Scientist: A loop phenylalanine, next to a proline, marks this site on bacterial dTDP-4-dehydrorhamnose 3,5-epimerase.

The target sequence is: MQVIDQAIPAVKLVIPKRHGDARGWFSETYRADILAAHGVEDRFIQDNQSFSAQQGTVRGLHFQRHPFAQAKLIRVLAGAILDVAVDLRRDSPTYGRHVAVRLDASDGHQLYVPIGFGHGFCTLEPDTMVAYKVAGGVYSPEHDGNLLWNDPDLGIDWPVTEAEAQLSEKDKVAPRFADLPPLF

The starting 63-residue minibinder is: NEYDDVDASTPAGRAAKRFALEQIKELMERNDSLFKDGYVSKAEYELSKKILEAMYQKVLALQ

Predicted complex (target, then binder):
Amino acid sequence: MQVIDQAIPAVKLVIPKRHGDARGWFSETYRADILAAHGVEDRFIQDNQSFSAQQGTVRGLHFQRHPFAQAKLIRVLAGAILDVAVDLRRDSPTYGRHVAVRLDASDGHQLYVPIGFGHGFCTLEPDTMVAYKVAGGVYSPEHDGNLLWNDPDLGIDWPVTEAEAQLSEKDKVAPRFADLPPLF
Amino acid sequence: NEYDDVDASTPAGRAAKRFALEQIKELMERNDSLFKDGYVSKAEYELSKKILEAMYQKVLALQ
């Protein structure tokens, strides 16, 4: 298992080994001990899964406020996504910057999104299935927070325009980055 | 509520109740620490505290 710092070093690309033979492959997709050696010490307590029928489905950007703040470890079970993490840590030298990484089922790459980041993705294929582990806080609707996915101040190069994207109503009308209170 | 179906009279239900109470307590301690260290406002702290106390009492009342 390789763990690679992204341009924002708190965000990690995780690359599990695949052990192959004529039948296919086996992979250990989560190793708490190896992740801890790379500074990922979160206790993951919940696994979530989503299915998106259409290519160009956008989910995000999402976070939860303290003390219900969440870390995530994202992987793709079928299809592909552009996965995005936005730094919302006010005192960070990279506040308002982002990491955008392609994840797909064929390579098995994962993204670690730490506490203090907004998270979202865009599907690059139809019938895309995403699984992610959650650490930190359980779901709290009172602490749920959104950030506008295509805010020009973020400069995220999404593979779809607003007209092409399949979005929830909540994600369409999320707050602008400049209007966020101090969060993290 | 994921705990609505928990039967706390069973060994598995008692373990689920204990696990949930421990997790809520960890969040309460984290909320206290964040406030003490100046990471959250008094208003945010008090709101989160009320929500966590309500969650704790709801789980504690499972039978």

How do they meet?

Colleague: Every structure and outcome here comes from evaluating computed interfaces, with nothing measured. The binder's Leu27, Leu52 and Met55 gather around target Phe68, while its Arg30, Asn31, Leu34 and Ser48 lie against target Pro67. Binder Glu26 forms a salt bridge with target Arg43.

Scientist: In the binder, what comes of swapping phenylalanine 19 to valine and glutamate 44 to tryptophan?

Colleague: That design ranks far below the start, with no reliable placement on the target. Phe19 has no lasting target contact and Glu44 only grazes target Pro182, so the contacts don't explain it.

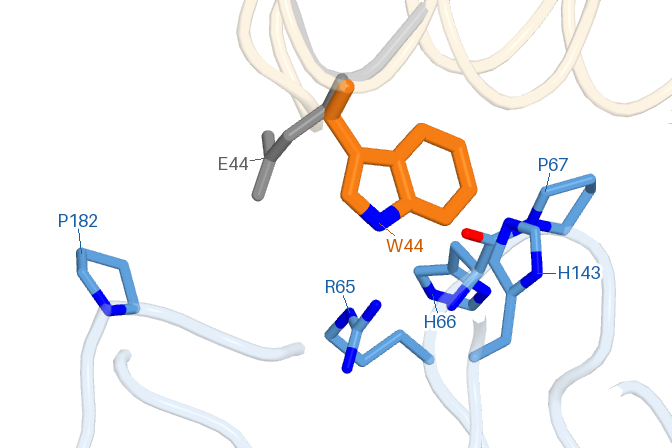
Glutamate 44 to tryptophan, overlaid on the earlier pose, with the old side chain gray, the new orange, and target residues including His66 and Pro182 blue. Only one of the repeated predictions is pictured each time, with dashes for its possible hydrogen bonds; some don't hold up in repeat predictions, and the text doesn't count them.

Scientist: And asparagine 31 to tyrosine with serine 48 to leucine?

Colleague: It ranks far worse than the start, and its pose is uncertain. Both original residues touch target Pro67, where larger ones may not fit, and leucine cannot keep serine's hydrogen bond to target His143.

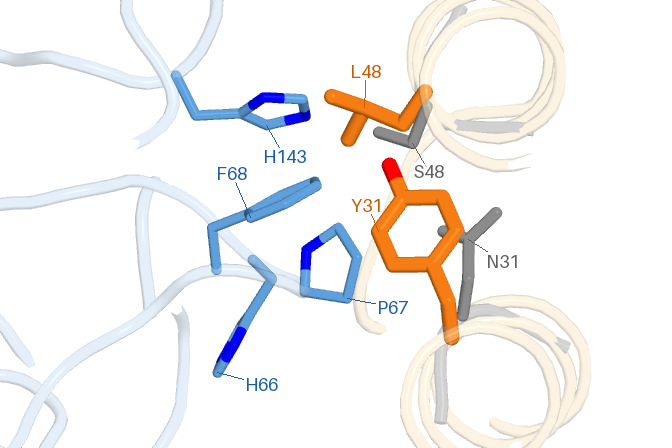
Asparagine 31 to tyrosine and serine 48 to leucine, overlaid near target Pro67 and His143.

Scientist: What about isoleucine 51 to threonine and leucine 52 to phenylalanine?

Colleague: The pair is expected to hurt the starting design greatly, and no convincing arrangement emerges. Threonine may offer target Glu142 less packing than isoleucine does, while phenylalanine may crowd target Phe68 where leucine fits.

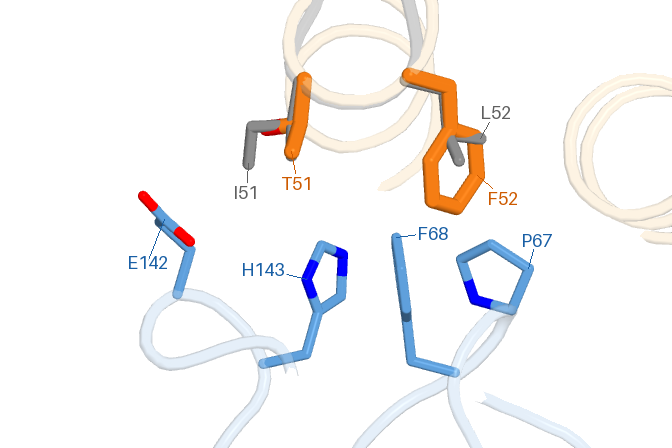
Isoleucine 51 to threonine and leucine 52 to phenylalanine, overlaid near target Phe68 and Glu142.

Scientist: Leucine 34 to histidine, with leucine 52 to valine?

Colleague: Far lower than the start, without a dependable pose. Leu34 covers target His66 and Pro67, and Leu52 meets target Phe68. A more polar residue and a shorter one could each loosen that packing.

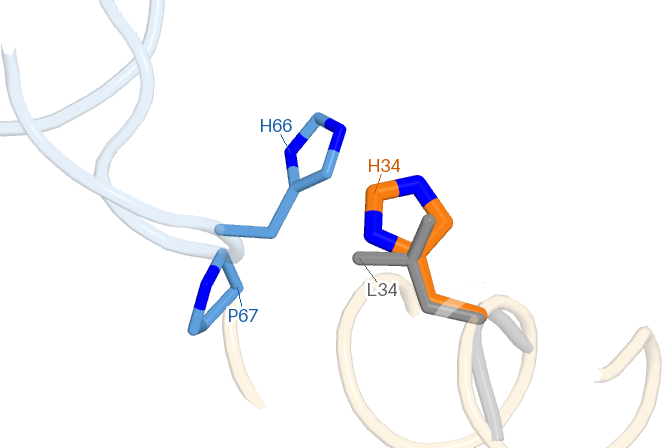
Leucine 34 to histidine, overlaid near target His66 and Pro67.

Scientist: How about glutamate 2 to tyrosine and lysine 36 to alanine?

Colleague: This ranks far higher and becomes the best design so far. Glu2, in the opening loop, has no steady partner, whereas tyrosine hydrogen-bonds to target Gln46 and rests against it, Val138 and Tyr139. Binder Val40 also gains contact with target His66. Position 36 stays unengaged, so tyrosine is the likelier contributor, though the swaps aren't separated.

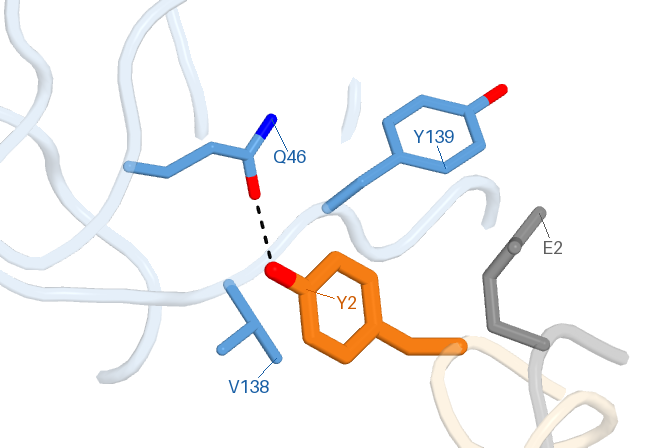
Glutamate 2 to tyrosine, in the new pose beside target Gln46, Val138 and Tyr139.

Scientist: From that design, what about tyrosine 2 to phenylalanine and isoleucine 51 to threonine?

Colleague: It ranks far worse and cannot be placed with confidence. Phenylalanine lacks the hydroxyl that probably bonds to target Gln46, but threonine may also weaken Ile51's packing against target Glu142 and His143. Either could be responsible.

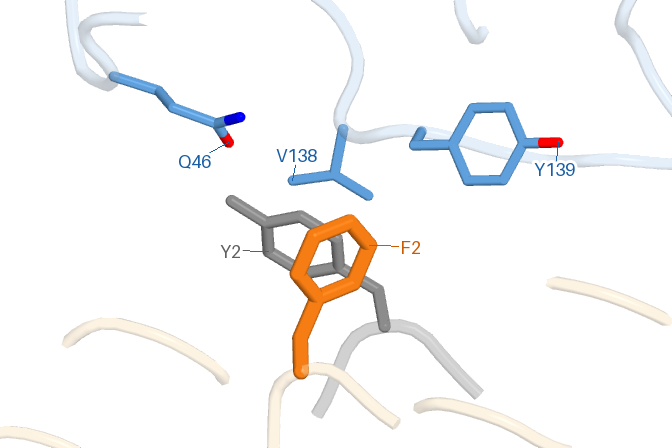
Tyrosine 2 to phenylalanine, with target Gln46, Val138 and Tyr139.

Scientist: And valine 6 to isoleucine with tyrosine 39 to glutamate?

Colleague: That ranks better, so both swaps join Tyr2 and Ala36 in the best design so far. Neither loop position holds a target contact before or after, leaving the gain unexplained.

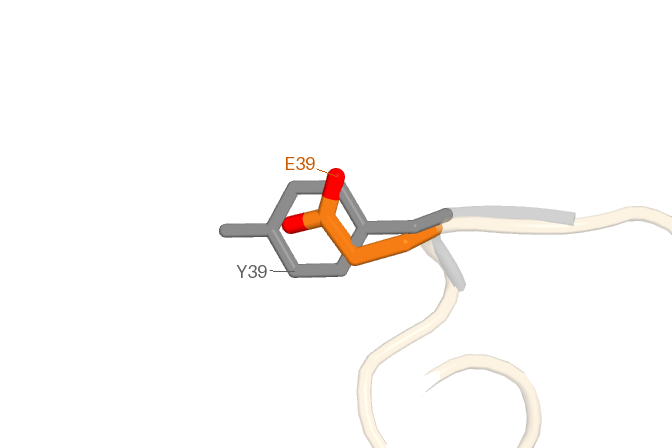
Tyrosine 39 to glutamate, with no target residue near enough to draw.

Scientist: Building on that, alanine 8 to glycine and serine 48 to aspartate?

Colleague: They are expected to hurt. Aspartate keeps serine's contacts with target Pro67 and His143, and loop position 8 remains unengaged. However, binder Tyr2 stops packing against target Gln46, as does binder Arg30 against Pro67, suggesting a shifted fit.

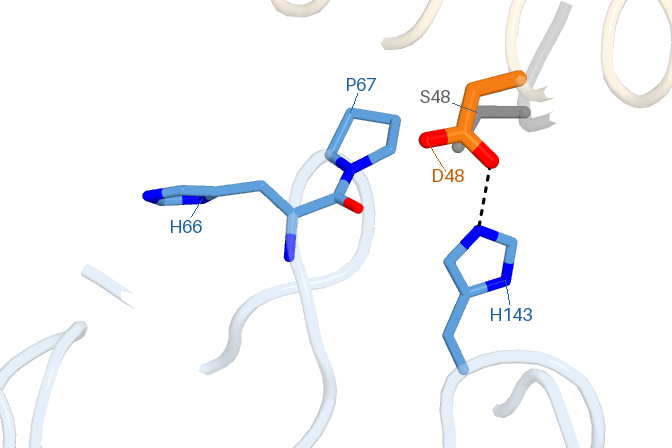
Serine 48 to aspartate, with target His66, Pro67 and His143.

Scientist: What do arginine 30 to valine and leucine 52 to histidine do?

Colleague: The design ranks far lower, with its placement unresolved. Arg30 hydrogen-bonds to the backbone of target Pro67 and reaches target Gly136, probably too far for valine. Histidine may also be too polar beside target Phe68.

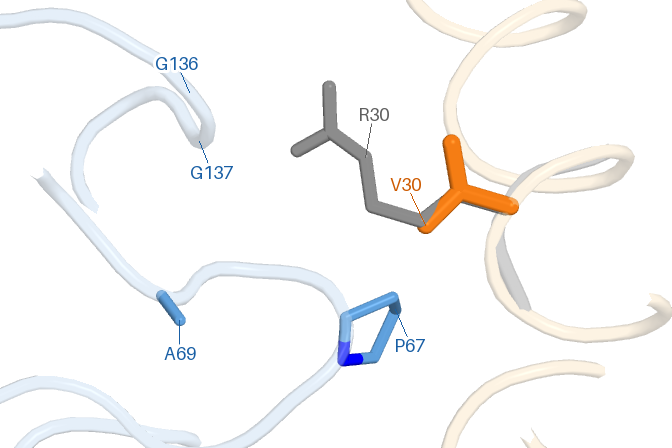
Arginine 30 to valine, overlaid near target Pro67 and Gly136.

Scientist: Asparagine 31 to leucine, plus methionine 55 to arginine?

Colleague: It ranks far worse than the best design so far. Position 31 still touches target Pro67. Arginine keeps methionine's contact with target Phe68 and adds a hydrogen bond to target Ser140 and a salt bridge to target Glu142, while binder Tyr2 loses packing against target Gln46. The new bonds may not repay the cost of partly burying a charge.

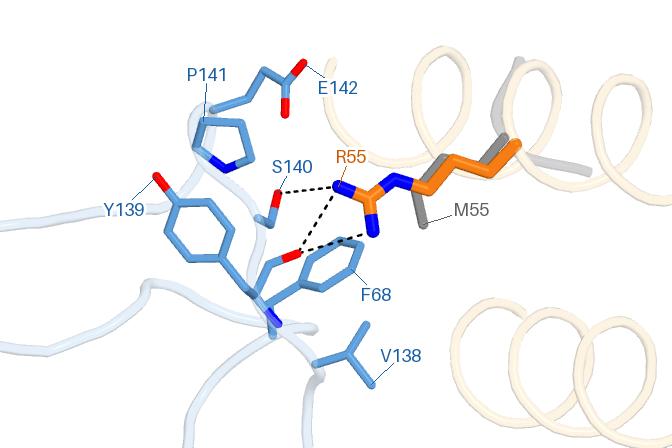
Methionine 55 to arginine, with target Phe68, Ser140 and Glu142.

Scientist: What about tyrosine 2 to threonine and leucine 34 to serine?

Colleague: Those are expected to hurt a great deal. Threonine holds none of tyrosine's contacts, and serine keeps target His66 but gives up Pro67. Both seem too short to fill the vacated space.

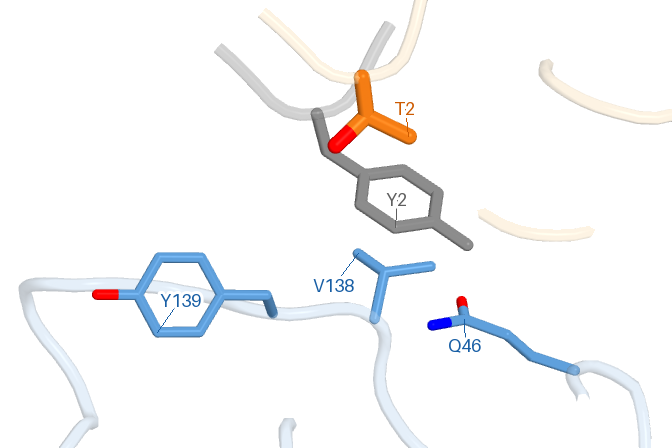
Tyrosine 2 to threonine, with target Gln46, Val138 and Tyr139.

Scientist: And proline 11 to alanine with asparagine 31 to leucine?

Colleague: This ranks lower. Position 11 has no stable target contact either way. Leucine touches target Pro67 as asparagine does, but binder Ser48 no longer does, perhaps because leucine alters how the helices sit around the proline.

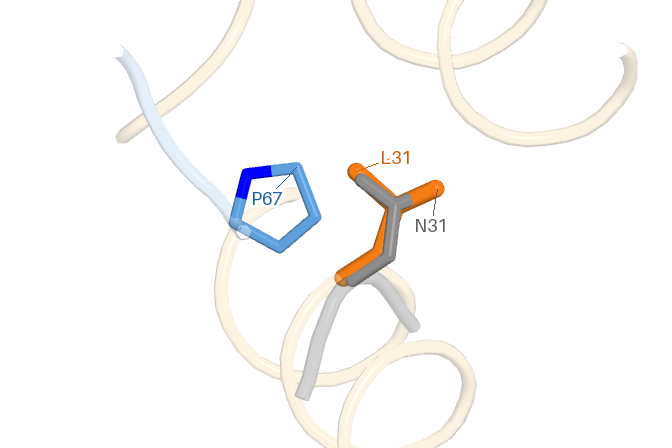
Asparagine 31 to leucine, with target Pro67.

Scientist: How do glutamine 23 to isoleucine and glutamate 44 to glutamine fare?

Colleague: They rank worse. The original residues only brush target Ile45, Val138 and Pro182. Isoleucine now packs against Ile45, and glutamine hydrogen-bonds to the backbone of target His66. These added contacts don't account for the decline.

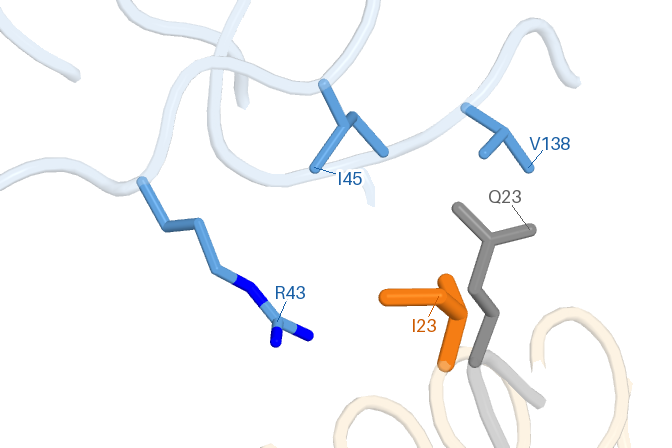
Glutamine 23 to isoleucine, with target Arg43, Ile45 and Val138.

Scientist: Glutamate 26 to methionine, with leucine 34 to phenylalanine?

Colleague: That combination is expected to hurt. Phenylalanine retains leucine's contacts with target His66 and Pro67, but uncharged methionine only skims target Arg43. The lost salt bridge is a plausible cause.

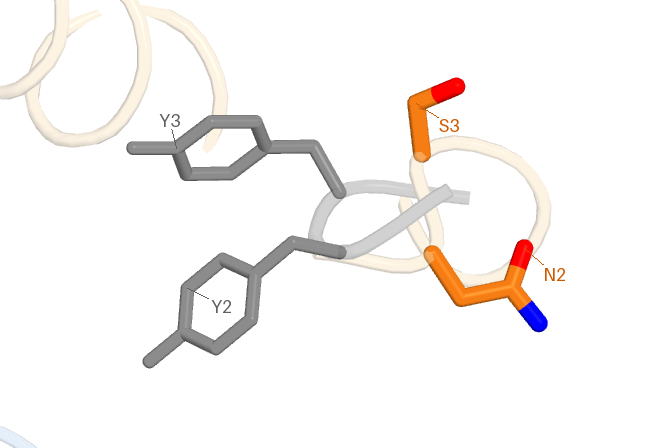
Leucine 34 to phenylalanine is the ring swap in this pair, which belongs after the following design.

Scientist: What of tyrosine 2 to asparagine and tyrosine 3 to serine?

Colleague: It ranks far lower. Tyr2's contacts with target Gln46, Val138 and Tyr139 vanish, along with Tyr3's faint touch on Val138. Small polar side chains apparently cannot cover this patch.

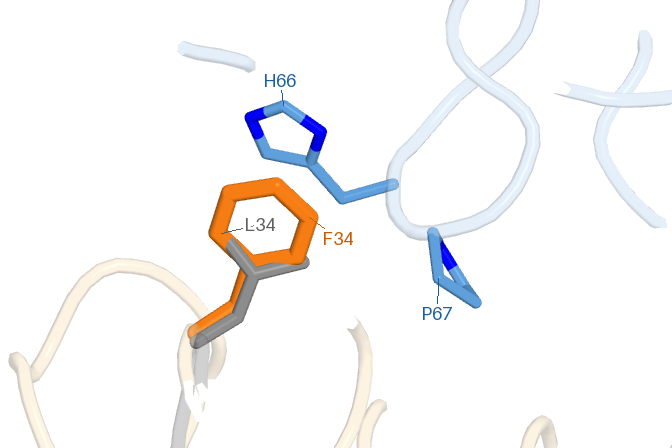
Leucine 34 to phenylalanine, with target His66 and Pro67.

Scientist: And glutamate 26 to leucine with valine 40 to phenylalanine?

Colleague: That design ranks far worse. Phenylalanine meets target His66 as valine does, and binder Leu27 gains target Gly137, but the salt bridge to target Arg43 disappears again. Charge at position 26 probably matters, though neither design isolates it.

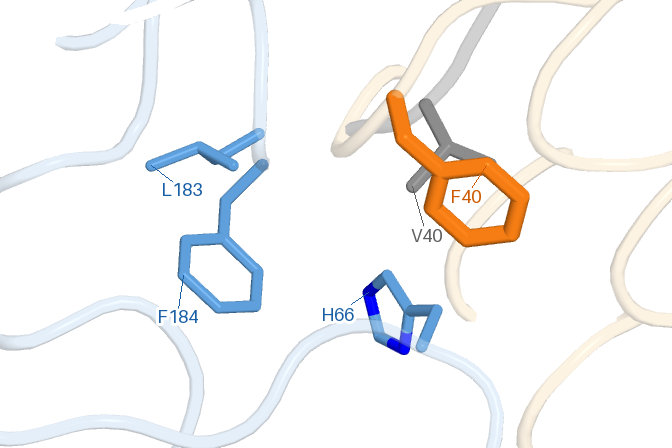
Valine 40 to phenylalanine, in the new pose beside target His66, Leu183 and Phe184.

Scientist: Which design is best overall?

Colleague: The one carrying Tyr2, Ile6, Ala36 and Glu39, which ranks far above the start and has a confidently predicted interface.

Its sequence is: NYYDDIDASTPAGRAAKRFALEQIKELMERNDSLFADGEVSKAEYELSKKILEAMYQKVLALQ

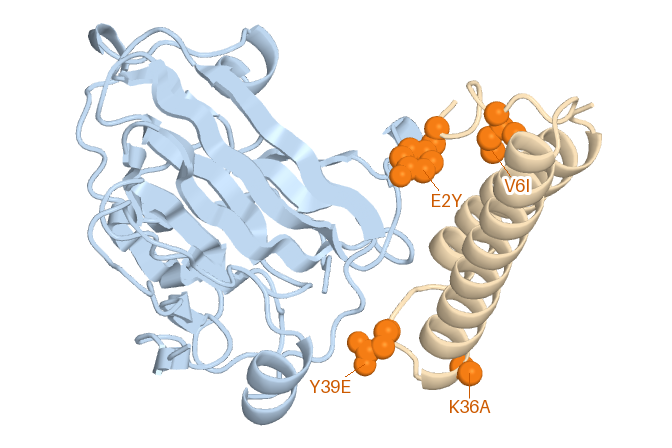
The final complex, with the target pale blue, the binder pale orange and the changed side chains as orange spheres.

Scientist: So what does this target want from a binder?

Colleague: The predictions favor tyrosine at binder position 2, offering a ring and a hydrogen bond to the patch around target Gln46, and an acidic residue at 26 facing target Arg43. They favor nonpolar Leu27, Leu52 and Met55 around target Phe68. Along target His66 and Pro67, they prefer a long hydrogen-bond donor at 30, compact polar residues at 31 and 48, and aliphatic ones at 34 and 40, with binder Ile51 against target Glu142 and His143.

Since the swaps come in pairs, these preferences are inferences. They argue against shrinking Tyr2, neutralizing Glu26, crowding the target's proline, or bringing charge beside its phenylalanine.